The target is the bacterial ribonuclease VapC: MVWPDAREPCLLERFRAHSPLELALCSIVRAELLWGARNSRRVAENVERVRLFAEPLSSLPFDDDCAEHYSVIRADLAARGTPIGPNDTLIAAIALATNAVLVTRNQREFQRVENLQIEHW

The starting nanobody, numbered sequentially along its chain, was: QVQLQESGGGLVQPGGSLRLSCAASGFPIEYSIMSWVRQAPGEGREWVSSIIAFVDLPYYADSVKGRFTIARDNVKNTLYLLMDSLKSDDTAVYYCARYLASRGEAVSWGQGTQVTVSS

A model of the two together, with the target as the first chain:
Amino acid sequence: MVWPDAREPCLLERFRAHSPLELALCSIVRAELLWGARNSRRVAENVERVRLFAEPLSSLPFDDDCAEHYSVIRADLAARGTPIGPNDTLIAAIALATNAVLVTRNQREFQRVENLQIEHW
Amino acid sequence: QVQLQESGGGLVQPGGSLRLSCAASGFPIEYSIMSWVRQAPGEGREWVSSIIAFVDLPYYADSVKGRFTIARDNVKNTLYLLMDSLKSDDTAVYYCARYLASRGEAVSWGQGTQVTVSS
Repeated sequence: MVWPDAREPCLLERFRAHSPLELALCSIVRAELLWGARNSRRVAENVERVRLFAEPLSSLPFDDDCAEHYSVIRADLAARGTPIGPNDTLIAAIALATNAVLVTRNQREFQRVENLQIEHW
Repeated sequence: QVQLQESGGGLVQPGGSLRLSCAASGFPIEYSIMSWVRQAPGEGREWVSSIIAFVDLPYYADSVKGRFTIARDNVKNTLYLLMDSLKSDDTAVYYCARYLASRGEAVSWGQGTQVTVSS
């Protein structure tokens, strides 16, 4: 599976008392995938592929509770001199606000975020 | 219209291996979350493994990690479960399911295939 002009997506996993399978795609990752699709040779086809991929997943937006977490993450990273990418900060905020495990193939920058649970795949 | 058909079960000795298959029709597994769920005699259903087929991202229950491998073939529209190092505790009917993570539940099920591990 190749995502045109976008990095491999990360997912958010939330624990449920009777199922470990609440899997979500946050709006920031959805935006990155759609941007890559619209920057590709086959825009309509690749936009549809992103929509089909996202269909069985929950969707988690960046809301005001995420903004509170974002401010703490960004202040802490700035104080430590270890900033991460702006979209990664937004993604981490959603993960913390929702008590989700971040499932990613690229854990390097995310490891800098305190209290973020990360699984590499 | 939507159909899931499991196969590949059988009798095997402890330590043995089996490959289960699940042929899907009526929908493309490529854009699905597919799962294996098992039910031992007298017990409830136990989730075994899932895969987000589009990105080939697998998940496993702790009881099978390192021994079982979930895989898919999007062209053949088929889901697999490769079972190694089988134990008597793995004896169960194994079901293939189409899963919606947004609802935390399966929306389509196969009829199951029996796996029996006995010495």

All structures and effects on binding described here were computed by a prediction model, not measured.

## Step 1: positions 33 and 53

The nanobody received two mutations: I to T at position 33 in CDR1, and A to Y at position 53 in CDR2. I33 had rested against target P56, while A53 had no consistent partner. The pair was predicted to impair binding severely, so the starting design remained the incumbent, the best so far. The variant could not be placed reliably on the target. Lost hydrophobic contact or added bulk may have been responsible.

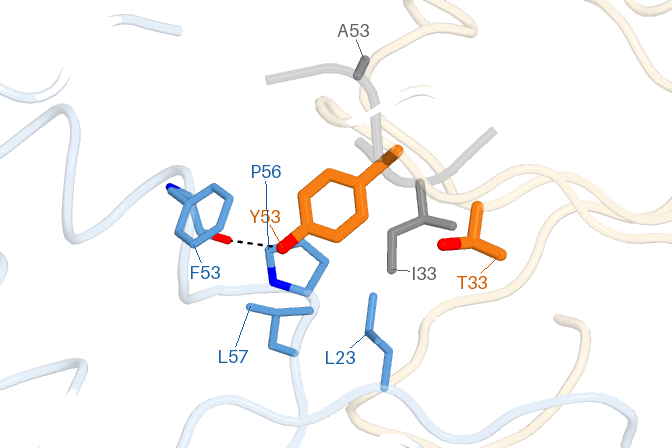
A to Y at position 53 and I to T at position 33, with old side chains gray, new ones orange, and target L23, F53, P56 and L57 blue. These views use one predicted model apiece and draw its polar contacts as dashes; the description keeps to bonds found in a majority of the models.

## Step 2: positions 31, 33, 57 and 102

This step combined Y to L at position 31, I to F at 33, L to K at 57 and S to R at 102. The first three had touched target L52, P56 and W121, respectively, and S102 had grazed target residues 56–58. Predicted affinity fell sharply, and no dependable binding mode emerged. Replacing a hydrophobic contact with charged lysine was one possible cause among several.

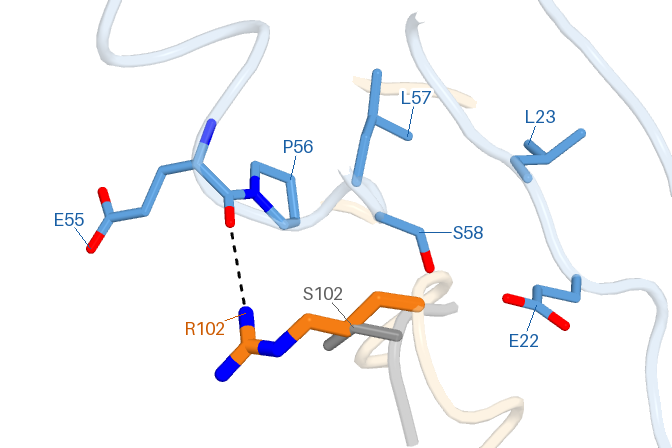
S to R at position 102, with target E55, P56, L57 and S58.

## Step 3: positions 53 and 59

A to Y at position 53 returned, alongside Y to F at position 59, where the tyrosine had met target L23. The mutations were predicted to destabilize the complex greatly, leaving its arrangement uncertain. Y53, shared with step 1, was a suspect but was never tested alone.

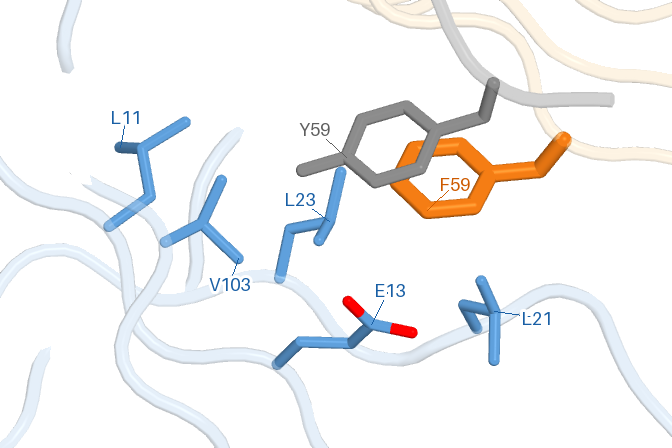
Y to F at position 59, with target E13, L21 and L23.

## Step 4: position 101

The only mutation was A to N at position 101 in CDR3. The alanine had touched target L23 and formed a backbone hydrogen bond with target P56. A large fall in predicted affinity followed, with no reliable placement. The larger, polar side chain may not have fitted the loop as it then stood.

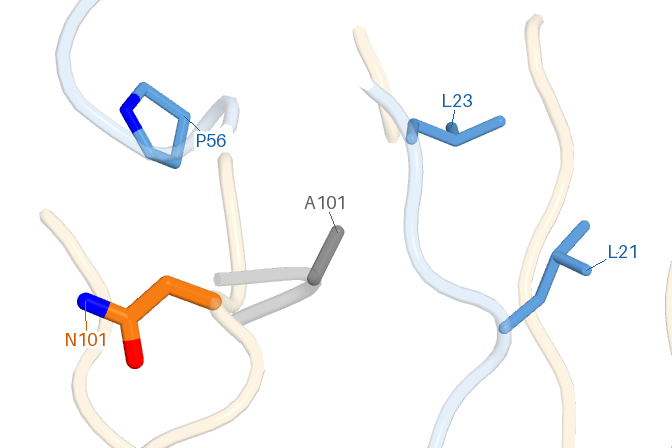
A to N at position 101, with target L21, L23 and P56.

## Step 5: positions 31 and 102

Y to M at position 31 replaced the ring lying against target L52, and S to Q at position 102 lengthened a residue that only skimmed the target. This was predicted to impair binding strongly. No trustworthy contacts could be read, though the loss of Y31, as in step 2, may have contributed.

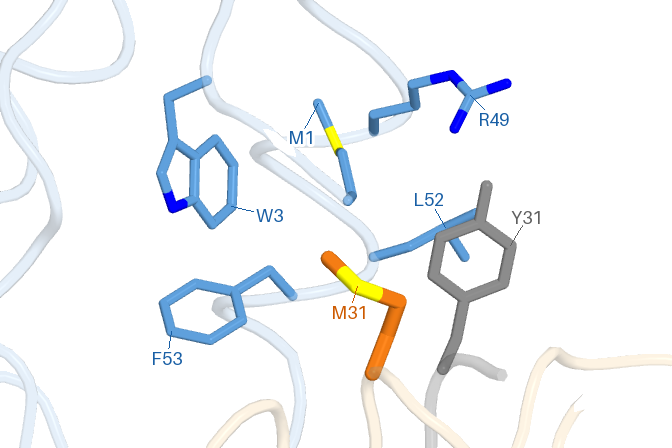
Y to M at position 31, with target M1, L52 and F53.

## Step 6: positions 52, 54, 57 and 99

The mutations were I to L at position 52, F to A at 54, L to I at 57 and Y to E at 99. I52 had contacted target L23, and F54 target W3, R49 and F53. Binder L57 had met target W121, while Y99 had hydrogen-bonded to target S19. Predicted affinity dropped steeply. With no reliable structure, the loss could not be traced to one mutation.

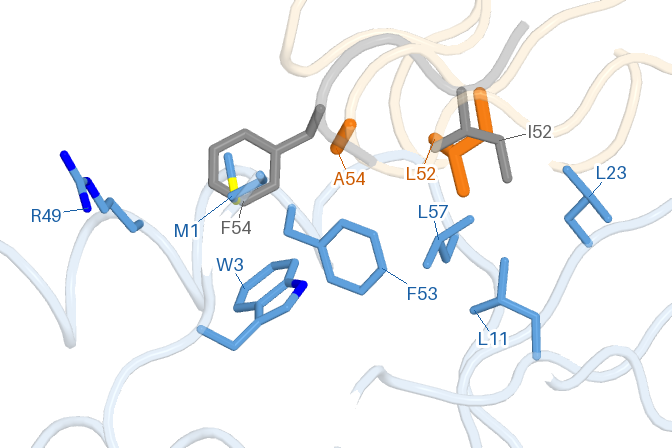
I to L at position 52 and F to A at position 54, with target W3, L23, R49 and F53.

## Step 7: position 55

Still on the starting design, V to I at position 55 enlarged a CDR2 residue touching target F53 and W121. This was predicted to improve binding, and the variant became the incumbent. I55 kept both partners and also reached target W3, so its extra carbon probably filled space among these aromatic rings.

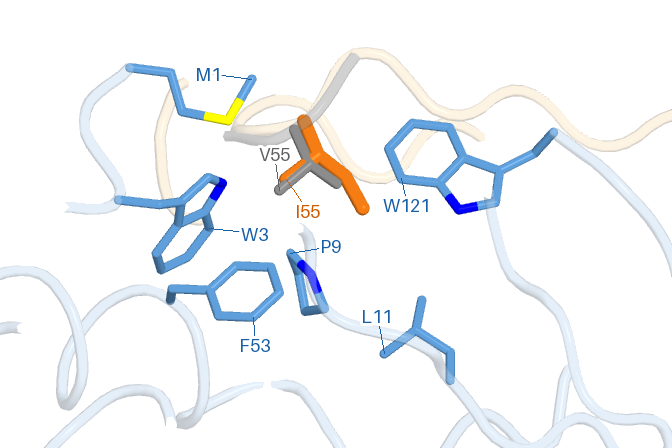
V to I at position 55, with target W3, F53 and W121.

## Step 8: positions 52, 54, 100 and 101

I to L at position 52 and F to A at 54 joined L to S at 100 and A to N at 101. I52 had touched target L23, and F54 target M1, W3, R49 and F53. L100 had leaned on target P56, while A101 had met target L23 and hydrogen-bonded through its backbone to target P56 and S58. Predicted affinity rose, and all four mutations were carried forward.

Binder L52 now spanned target L23, F53 and L57, and A54 retained target M1 and F53. S100 and N101 made only glancing contact. Elsewhere, binder Y31 gained target M1, and binder L57 gained target V103. Smaller residues at 54 and 100 may have let the loops settle differently. Three of these mutations had appeared in the steep losses of steps 4 and 6, suggesting that their effects depended on their neighbors.

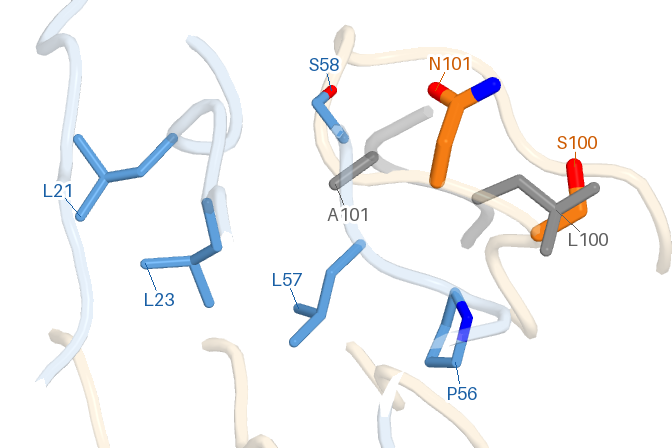
A to N at position 101 and L to S at position 100, with target L23, P56 and S58.

## Step 9: positions 28 and 107

P to T at position 28 and V to D at position 107 altered residues with no lasting target contact. Together they were predicted to stabilize the complex, giving a new incumbent. Neither new residue engaged the target, but N101 gained a hydrogen bond to target S58. An indirect effect on loop shape was plausible.

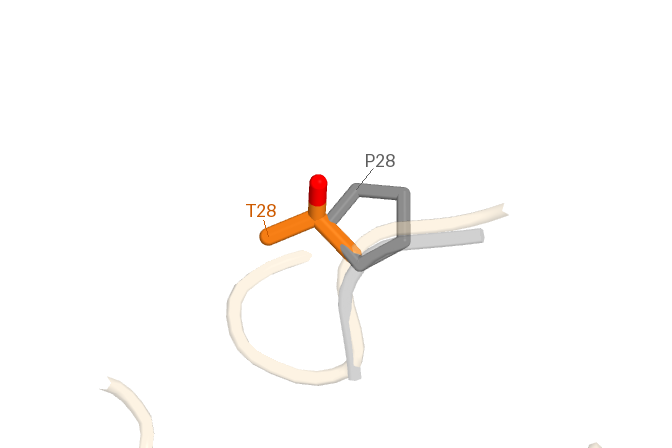
P to T at position 28, with no target residue close enough to draw.

## Step 10: positions 53 and 99

A to V at position 53 accompanied Y to I at position 99. A53 had no regular partner, whereas Y99 had been resting on target P20. The pair was predicted to impair binding and was discarded. Neither replacement held a target contact, making the loss at P20 a possible cause.

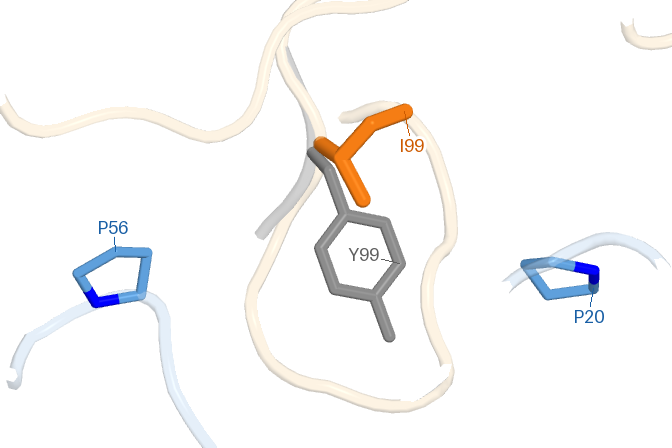
Y to I at position 99, with target P20 and P56.

## Step 11: position 99

Y to I at position 99 was then made alone, again replacing the ring beside target P20. Predicted affinity fell, so the incumbent stayed. The P20 contact disappeared, as did the hydrogen bond from N101 to target S58. Aromatic rings often stack well on proline, and this one may also have steadied CDR3.

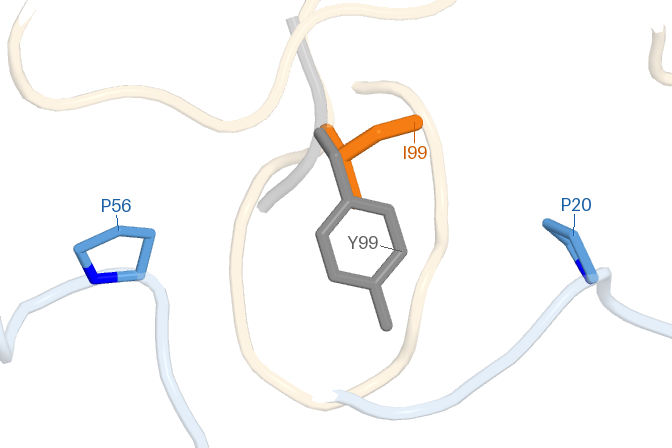
The single mutation Y to I at position 99, with target P20 and P56.

## Step 12: positions 31, 52, 59 and 99

This step made Y to S at position 31, L to I at 52, Y to F at 59 and Y to I at 99. Y31 had touched target M1 and L52, and binder L52 target L23, F53 and L57. Y59 had lain against target E13, L21 and L23, hydrogen-bonding to E13, and Y99 against target P20. The set was predicted to destabilize the complex and was not kept.

The nanobody shifted. S31 merely brushed target P56, I52 retained only target L23, and F59 lacked the hydroxyl for the E13 bond. The hydrogen bond to target S58 also vanished. I99 did reach target P20 here, and new contacts included W47 with target F15, but these apparently did not compensate.

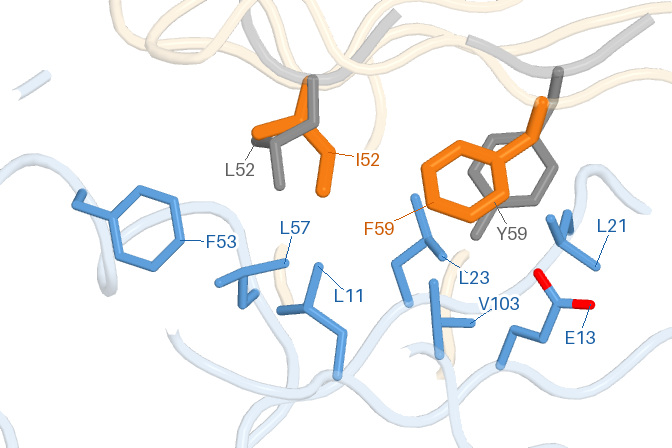
Y to F at position 59 and L to I at position 52, with target E13, L23, F53 and L57.

## Step 13: position 101

N to F at position 101 replaced a residue that lay along target P56, L57 and S58, hydrogen-bonding to S58 and the L57 backbone. Predicted affinity fell below the incumbent's. F101 instead met target L21, E22 and L23, with a backbone hydrogen bond to target P56, and binder R103 gained a salt bridge to target E55. These gains seemingly could not replace asparagine's interactions.

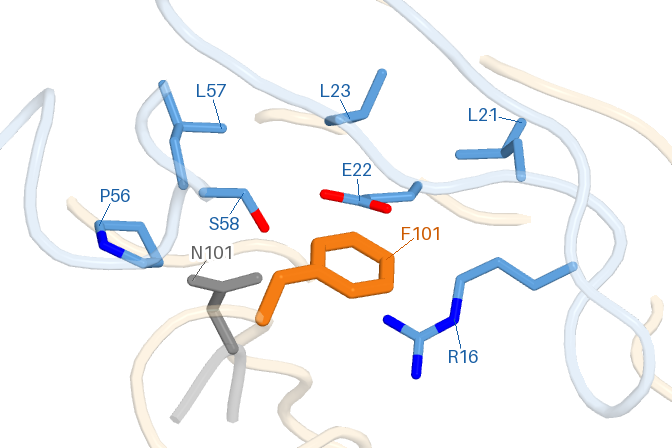
N to F at position 101, with target L21, E22, L23, P56 and S58.

## Step 14: positions 54 and 55

A to G at position 54 and I to V at position 55 trimmed two residues touching target F53. A54 had also formed a backbone hydrogen bond with target M1, and I55 had contacted target W121. The pair was predicted to impair binding severely and was dropped. No reliable arrangement remained, perhaps because hydrophobic contact shrank while glycine loosened the loop.

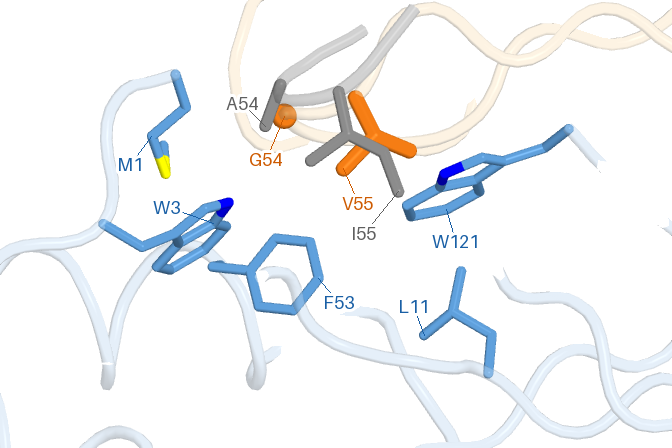
I to V at position 55 and A to G at position 54, with target M1, F53 and W121.

## Step 15: position 101

N to L at position 101 exchanged the residue hydrogen-bonded to target L57 and S58 for a nonpolar one of similar size. This was predicted to destabilize the complex, and the incumbent stood. L101 still lay along target residues 56–58 but made neither bond, suggesting that shape alone was insufficient.

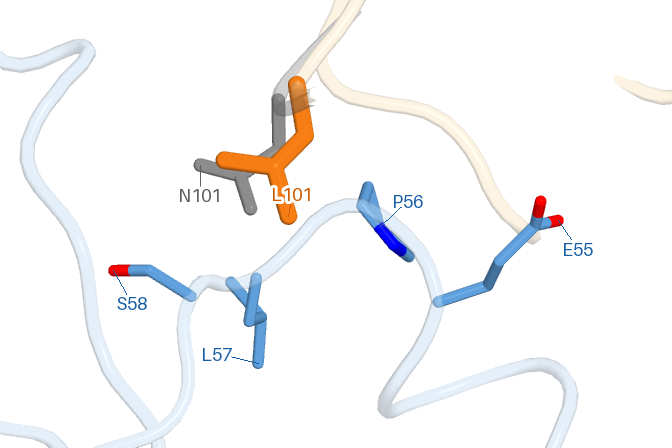
N to L at position 101, with target P56, L57 and S58.

## Step 16: position 57

L to V at position 57 shortened the binder side chain touching target V103 and W121. Predicted affinity declined, so leucine was retained. V57 kept target W121 but traded V103 for L11, which binder L52 also reached. Valine was probably too short to bridge the original pair.

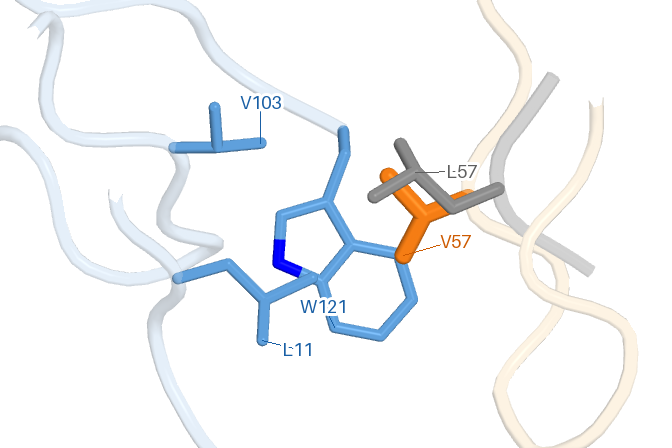
L to V at position 57, with target L11, V103 and W121.

## The best design and its lessons

The incumbent from step 9 was the best overall: QVQLQESGGGLVQPGGSLRLSCAASGFTIEYSIMSWVRQAPGEGREWVSSILAAIDLPYYADSVKGRFTIARDNVKNTLYLLMDSLKSDDTAVYYCARYSNSRGEADSWGQGTQVTVSS

It carried T28, L52, A54, I55, S100, N101 and D107. Its predicted binding was far better than the starting design's, although the modelled interface was only moderately confident.

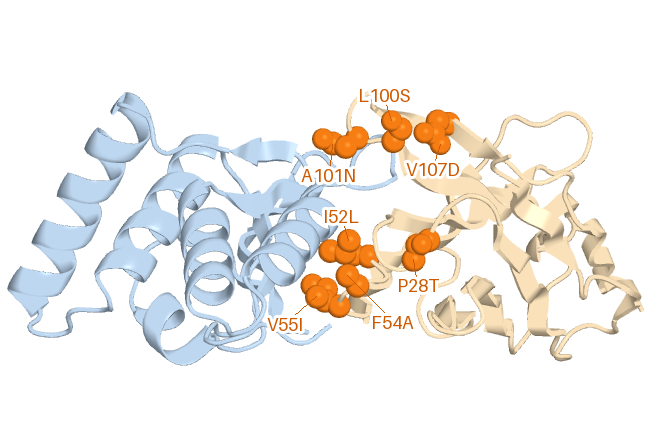
The final complex, with the target pale blue, the binder pale orange and side chains that differ from the start as orange spheres.

The predictions favored a hydrophobic CDR2 fitted to target L23, F53, V103 and W121, with leucines at binder positions 52 and 57, isoleucine at 55 and, in that setting, alanine at 54. Around it, the favored design kept Y31 against target M1 and L52, I33 on target P56, and W47 and Y99 by target P20. Polar side chains suited two sites: Y59 at target E13 and, once the surrounding mutations were present, N101 at target L57 and S58.

Single mutations argued against valine at 55 or 57, isoleucine at 99, and leucine or phenylalanine at 101. Larger residues at 53, glycine at 54 and replacements for Y31, I33 or Y59 were also disfavored in the predictions, but only in combinations, so their individual costs remained uncertain.